# Substitutions in an antibody Fv against a Clostridium DUF1540 domain-containing protein

Target sequence: MAKLNCSVKNCTNNYDSYCCINEIKVVGAQASASEATCCENFQESEDAFTNNIQTPNINLSINCEATNCNHNSNCTCEADYVDINGAWAYECGETKCSSFSCK

Starting Fv: VH: QVQLVQSGAEVKKPGSSVKVSCKASGGTFSRVLLNWVRQAPGQGLEWMGGIDPTRDRLNYAQKFQGRVTITADKSTSTAYMELSSLRSEDTAVYYCARLEPDTEDNYDDYSVWGQGTTVTVSS VL: QSVLTQPPSASGTPGQRVTISCSGSSSIMGYGYINWYQQLPGTAPKLLIYDDKNRPSGVPDRFSGSKSGTSASLAISGLQSEDEADYYCAALIVRNVLEVFGGGIKLTVL

Predicted starting complex, target first:
């Protein structure tokens, strides 16, 4: 479980930089830098105000394909704190894990 | 550096329409939001509507729904706002504004405003 | 949608620190990025702060922004006479193509 800060406010799962699902997957198996990672769970939302009540999570489970990251253990993120960036993203490829640390 | 140049001041009769243009130089309409905001004399800023040309999304303030039309032409980097059925209370300065995300490639032009277009509605 | 609320006026003396507040509903503040604008008389608004706390190039570091819960603040340290202006908070809700403005606050430098 990690504390997540996500700046991708146009994602359907984002509320006040928290994520409203309890598990995400960071992809980028060949990543050597943050820019080669992304959040697979990104979904662009068309309307913030028609959503049902969402429950933001301070901590969540992070699965991670980026095995070249220092925080990756058995495709699970072991970091205490994770930043996901990508304001105004159109697609998941425009998001990134800014906490990626190359071995 | 992005600049927005708006069309000139207009004097209109009640019941007519006005169309204000907003041309960008030094930038494009890709990956941006374009806002129209007005300000009546002595009053605050009032958002009228906006357009996302890349996503083909559009939103109008409820107050102006049915009277305002916002369009953008990416090939000429020009946005338009048309307000119909004008009333004296539509007398205001009309601004366009261009908003873009913080990316490593932009020139610190996150929110750029046009000079404003004065529209006066009088009988 | 909900209105952003700002006090109508504030004042300070040169060299002092002034904090200007802005509040809104949990939906506006939770889904929005907070922008701050300065408007000098007879001119178009100018961006001071974007995405809650970031300063564009050319804005002095004596301007700072913050956001906590349903409230946002613009702080101006080392107050100068040219800071006398109207200040607006706005919540930019990108996925709705929407920017919600506060009513503005007139800052007087005494």
């Amino acid at each position: 479980m990690a504390k997540l800060n996500c700046s991708v406010k146009n994602c359907t799962n984002n509320y006040d930089s928290y994520c409203c699902i309890n598990e995400i997957k960071v992809v980028g198996a060949q990543a050597s830098a943050s820019e080669a990672t992304c959040c697979e769970n990104f979904q662009e939302s068309e309307d913030a105000f028609t959503n049902n009540i969402q429950t933001p999570n301070i901590n969540l489970s992070i699965n991670c394909e980026a095995t070249n990251c220092n925080h990756n253990s058995n495709c699970t993120c072991e970091a205490d704190y994770v930043d996901i960036n990508g304001a105004w993203a159109y697609e998941c490829g425009e998001t990134k894990c800014s906490s990626f640390s190359c071995k | 550096q992005v600049q927005l140049v708006q069309s000139g001041a207009e004097v209109k009769k009640p019941g007519s329409s006005v169309k204000v243009s907003c041309k960008a130089s030094g930038g494009t309409f890709s990956r941006v939001l374009l806002n129209w905001v007005r300000q009546a004399p002595g009053q605050g800023l009032e958002w009228m509507g906006g357009i996302d040309p890349t996503r083909d999304r559009l939103n109008y303030a409820q107050k102006f729904q049915g009277r305002v039309t916002i369009t953008a032409d990416k090939s000429t980097s020009t946005a338009y706002m048309e307000l119909s059925s004008l009333r004296s209370e539509d007398t205001a300065v009309y601004y366009c504004a261009r908003l873009e995300p913080d990316t490593e490639d932009n020139y610190d032009d996150y929110s750029v405003w046009g000079q404003g277009t004065t529209v006066t509605v009088s009988s | 949608q909900s209105v952003l609320t700002q006090p109508p006026s504030a004042s300070g003396t040169p060299g002092q620190r002034v904090t200007i507040s802005c509040s809104g509903s949990s939906s506006i503040m939770g889904y929005g990025y907070i922008n701050w604008y300065q408007q000098l008389p007879g001119t178009a608004p100018k961006l001071l702060i974007y995405d809650d706390k970031n300063r564009p190039s050319g804005v002095p570091d004596r301007f700072s922004g913050s956001k906590s819960g349903t409230s946002a603040s613009l702080a101006i340290s080392g107050l100068q006479s040219e800071d006398e202006a109207d200040y607006y908070c706005a919540a930019l809700i990108v996925r709705n193509v929407l920017e919600v403005f506060g009513g503005g606050i007139k800052l007087t430098v005494l």

The site on this Clostridium DUF1540 domain-containing protein was made mostly of loops. It included target K9, N10, Y15 and D16, an acidic stretch from E44 to D47 leading into A48 and F49, and the aromatic pair W88 and Y90.

Every structure and binding outcome here was computed, and none was measured. Antibody residues are marked VH or VL, and unmarked residues belong to the target. Numbering is sequential along each chain.

## Candidate 1: VH R55->L

VH R55->L left predicted binding essentially unchanged. In CDR-H2, the arginine had lain against target Y90 and formed a salt bridge with E44, whereas leucine found no lasting partner. That bridge seemed dispensable, or was offset by VH L99 reaching W88. The starting Fv remained the baseline.

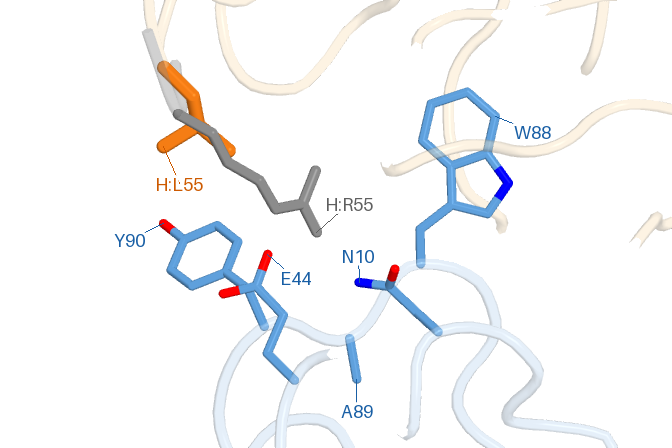
VH R55->L, with the old side chain in gray, the new one in orange and target residues, including E44 and Y90, in blue. Dashes in these pictures mark polar contacts in a single prediction; the description keeps to bonds found in a majority of the models.

## Candidate 2: VH E104->D + VH N106->D

With VH E104->D + VH N106->D, the modelled interface was about as good as before. Shortening VH E104 in CDR-H3 took its negative charge away from target E35, but neither new aspartate engaged the target. Relieving that possible repulsion brought no net gain, and the pair was not kept.

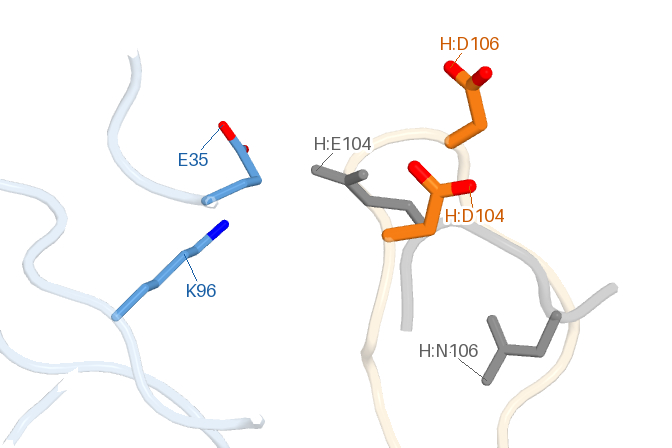
VH E104->D + VH N106->D, shown with target E35 and K96.

## Candidate 3: VH T54->V

Predicted binding held steady after VH T54->V, which was also set aside. The CDR-H2 threonine had rested on target Y90, while valine, similar in size but lacking the hydroxyl, only grazed it. VH L99 and VL Y33 picked up contacts with W88, possibly compensating.

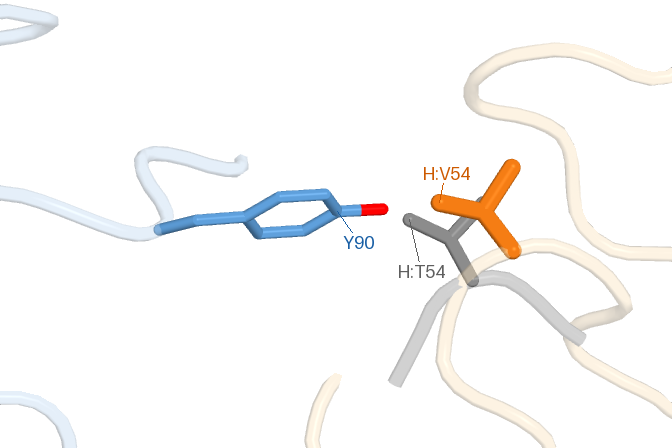
VH T54->V beside target Y90.

## Candidate 4: VH R31->Y + VL L98->Y

Combining VH R31->Y + VL L98->Y made little difference to predicted binding. In CDR-H1, tyrosine gave up the arginine's packing against target Y90 and its salt bridge with E94. In CDR-L3, the other tyrosine settled against F49, which leucine had only brushed. Loss and gain may have cancelled, and the baseline stood.

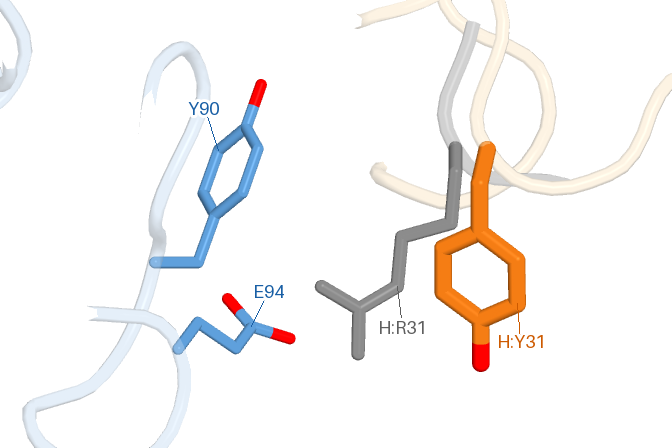
VH R31->Y, shown with target Y90 and E94.

## Candidate 5: VL Y31->R

VL Y31->R was predicted to strengthen binding and became the baseline. This CDR-L1 position kept its packing against target Y15 and A48, but exchanged a hydrogen bond to Q54 for one to the A48 backbone. Arginine is long, flexible and a good donor to backbone carbonyls, and its positive charge plausibly suited the neighbouring acidic stretch. The salt bridge from VH R55 to E44 disappeared, again suggesting that it was optional.

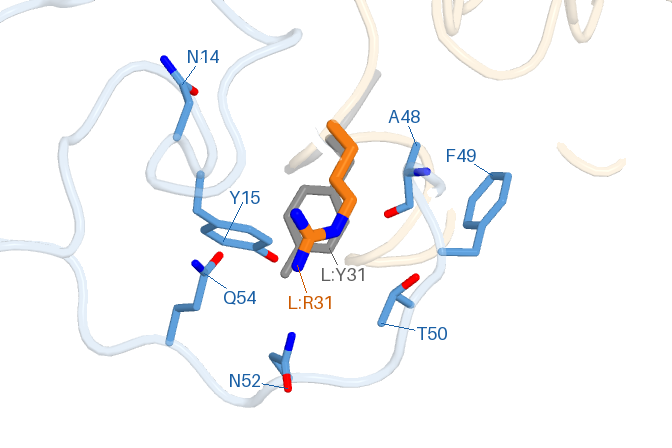
VL Y31->R among target residues including Y15, A48 and Q54.

## Candidate 6: VH E104->Y + VL R31->Y

Predicted binding was reduced by VH E104->Y + VL R31->Y, so neither was kept. In this baseline, VH E104 had a salt bridge with target K96, and its replacement made no stable contact. VL Y31 lay against Y15, A48 and F49, but hydrogen bonded to the backbone of N51 instead of A48. Either substitution could have been responsible.

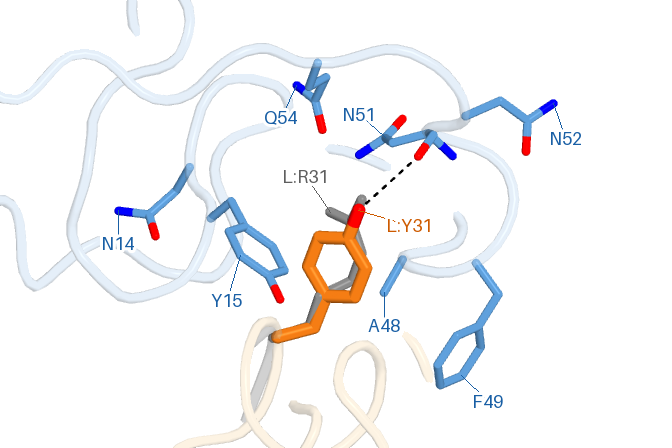
VL R31->Y, shown with target Y15, A48, F49 and N51.

## Candidate 7: VL I93->F + VL V97->P

The modelled interface improved with VL I93->F + VL V97->P, and both CDR-L3 substitutions were carried forward. Isoleucine had contacted target F49, whereas phenylalanine sat against A48. VL position 97 had no steady contact before or after, though proline restricts the backbone and may have shaped the loop. Elsewhere, VH P101 reached A87 and VL Y33 gained a hydrogen bond to N10. Neither substitution was tested alone.

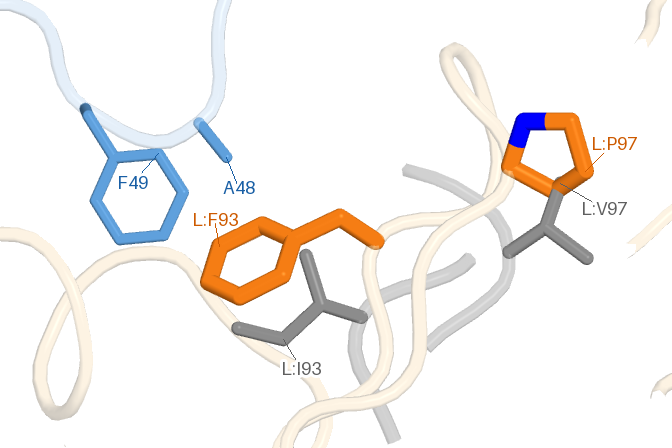
VL I93->F + VL V97->P, shown with target A48 and F49.

## Candidate 8: VH V32->I + VH Y110->R

VH V32->I + VH Y110->R was predicted to weaken binding and was dropped. These positions, in CDR-H1 and CDR-H3, had no persistent target contact in either form, so direct contacts did not explain the result. The effect may have been indirect, since VH P101 left target A87 and VL D51 lost its salt bridge with K9.

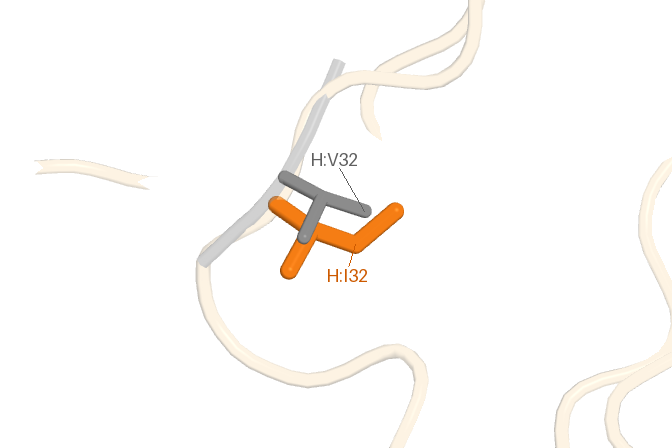
VH V32->I, with no target residue near enough to be drawn.

## Candidate 9: VL V94->L + VL N96->D

Predicted binding improved after VL V94->L + VL N96->D, making this CDR-L3 pair part of the baseline. Leucine kept valine's contacts with target N10 and W88 and also reached Y90, spanning both aromatics. Where asparagine had only skimmed A48, aspartate hydrogen bonded to its backbone and lay against D47, despite their like charges.

VL R31 also gained backbone hydrogen bonds to E46, D47 and A48. Better hydrophobic coverage and a closer grip on this loop could both have contributed.

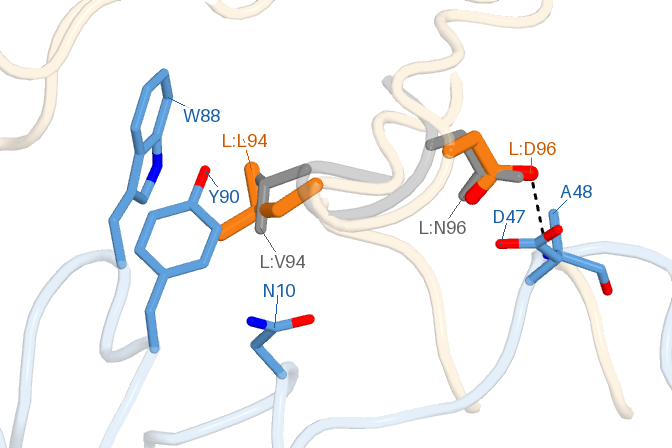
VL V94->L + VL N96->D among target N10, D47, A48, W88 and Y90.

## Candidate 10: VH D102->T + VL S26->F

With VH D102->T + VL S26->F, the modelled interface deteriorated sharply, and the baseline was retained. Local contacts gave little explanation. The CDR-L1 phenylalanine preserved a backbone hydrogen bond to target Y15 and added packing there, while VH position 102 stayed marginal. However, VH L99 lost W88 and VH P101 lost A87, suggesting that CDR-H3 had been unsettled.

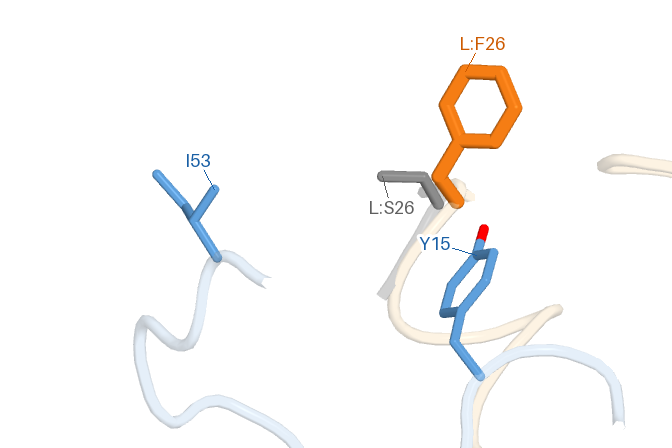
VL S26->F, shown with target Y15 and I53.

## Candidate 11: VL F93->R + VL L94->F

VL F93->R + VL L94->F greatly reduced predicted binding and was discarded. The arginine contacted target A48 and F49 and hydrogen bonded to the D47 backbone. The phenylalanine kept only W88, losing leucine's contacts with N10 and Y90, and VL R31 lost its bonds to S45 and E46. A rigid ring may have fitted VL position 94 poorly, though the new arginine could share the blame.

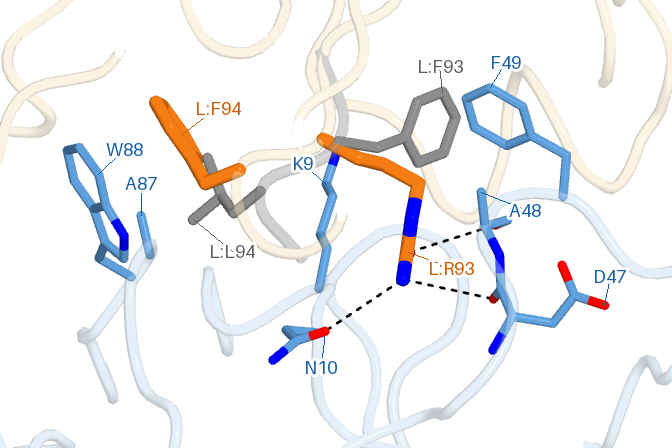
VL F93->R + VL L94->F, with the old binder laid onto the new pose, near target N10, D47, A48, F49 and W88.

## Candidate 12: VH L33->H + VH P101->G

A large drop in predicted binding followed VH L33->H + VH P101->G, which was not kept. The CDR-H1 leucine and CDR-H3 proline had both pressed against target W88, with proline also covering A87. The more polar histidine made no lasting contact, and glycine scarcely reached W88. Removing nonpolar cover from the indole probably hurt, and glycine may also have loosened CDR-H3.

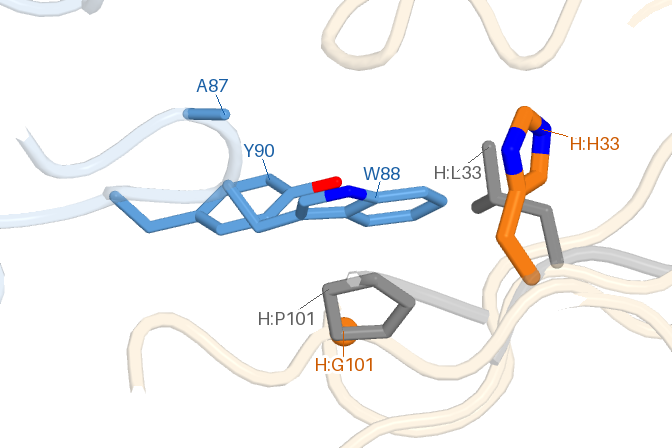
VH L33->H + VH P101->G, shown with target A87, W88 and Y90.

## Candidate 13: VL R31->Y + VL L94->V

Restoring two starting residues with VL R31->Y + VL L94->V was predicted to weaken binding, so the baseline stood. The arginine had hydrogen bonded to target S45 and the backbones of E46, D47, A48 and T50. Tyrosine instead engaged Y15, N51, N52 and Q54, while the shorter valine no longer reached Y90. This pair alone could not separate the two effects.

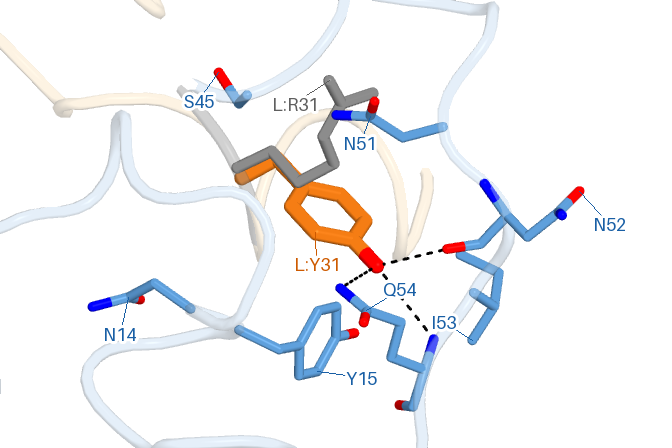
VL R31->Y among target Y15, S45, N51, N52 and Q54.

## Candidate 14: VL G30->P

Predicted binding was about the same with VL G30->P, and glycine stayed in the baseline. Proline preserved this CDR-L1 position's main-chain hydrogen bond with target D16 and added packing against Y15 and D16. Next door, VL R31 lost its bonds to S45, E46 and D47, which may have offset the gain.

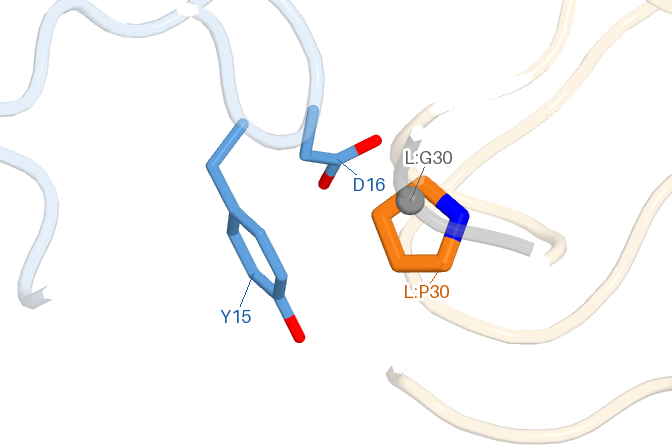
VL G30->P beside target Y15 and D16.

## Candidate 15: VL L92->N + VL F93->L

VL L92->N + VL F93->L was predicted to weaken binding severely and was rejected. The original CDR-L3 side chains had rested on target W88 and A48, respectively. The variant could not be placed reliably on the target, so its contacts were unknown. A polar amide beside W88 was one plausible cause, and loss of the phenylalanine ring another.

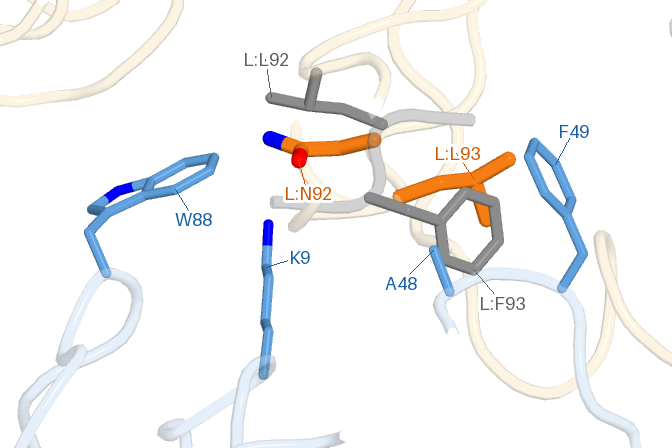
VL L92->N + VL F93->L, shown with target K9, A48, F49 and W88.

## Candidate 16: VL R31->Y

On its own, VL R31->Y made the modelled interface deteriorate greatly, so arginine was retained. Tyrosine again lay against target Y15 and N51 and hydrogen bonded to Q54 and the N52 backbone, replacing arginine's network between S45 and T50. This isolated the value of VL R31 and suggested that holding the acidic loop mattered more than tyrosine's alternative contacts. The return of the salt bridge from VH R55 to E44 did not make up for it.

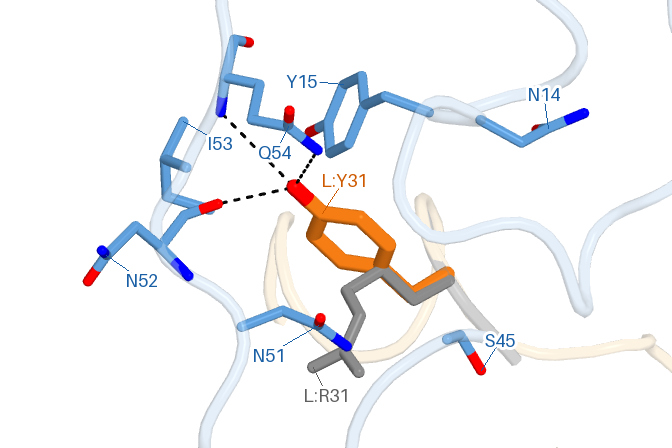
VL R31->Y, shown with target Y15, S45, N51, N52 and Q54.

## The best design and what the predictions favor

Candidate 9 was the best overall, with a confidently modelled interface and far better predicted binding than the start. It carried VL Y31->R + VL I93->F + VL V94->L + VL N96->D + VL V97->P, with VH unchanged.

Final Fv: VH: QVQLVQSGAEVKKPGSSVKVSCKASGGTFSRVLLNWVRQAPGQGLEWMGGIDPTRDRLNYAQKFQGRVTITADKSTSTAYMELSSLRSEDTAVYYCARLEPDTEDNYDDYSVWGQGTTVTVSS VL: QSVLTQPPSASGTPGQRVTISCSGSSSIMGRGYINWYQQLPGTAPKLLIYDDKNRPSGVPDRFSGSKSGTSASLAISGLQSEDEADYYCAALFLRDPLEVFGGGIKLTVL

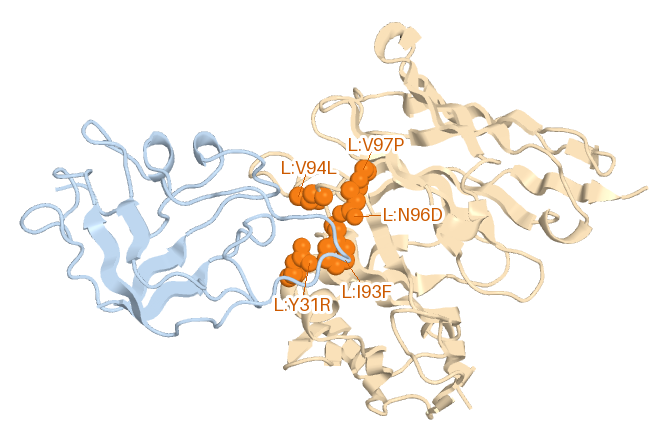
The whole final complex, with the target in pale blue, the binder in pale orange and side chains that differ from the start as orange spheres.

The predictions most clearly favored arginine at VL position 31, donating hydrogen bonds to the target's acidic loop. They also favored nonpolar cover around W88 from VH L33, VH L99, VH P101, VL L92 and VL L94, the last extending to Y90. VL F93 and VL D96 met A48, with VL P97 nearby in the loop, although the CDR-L3 gains all came in pairs. Throughout the best design's rim, charges found partners: VL D51 and VL D52 with K9, VL K67 with D16, and VH R57 with E44.

The predictions disfavored tyrosine at VL position 31, along with combinations that put polar residues or glycine around W88, or phenylalanine at VL position 94. Substitutions at VH positions 54 and 55 changed little. Overall, they favored a flexible, positively charged donor at the acidic loop and snug aliphatic packing around W88.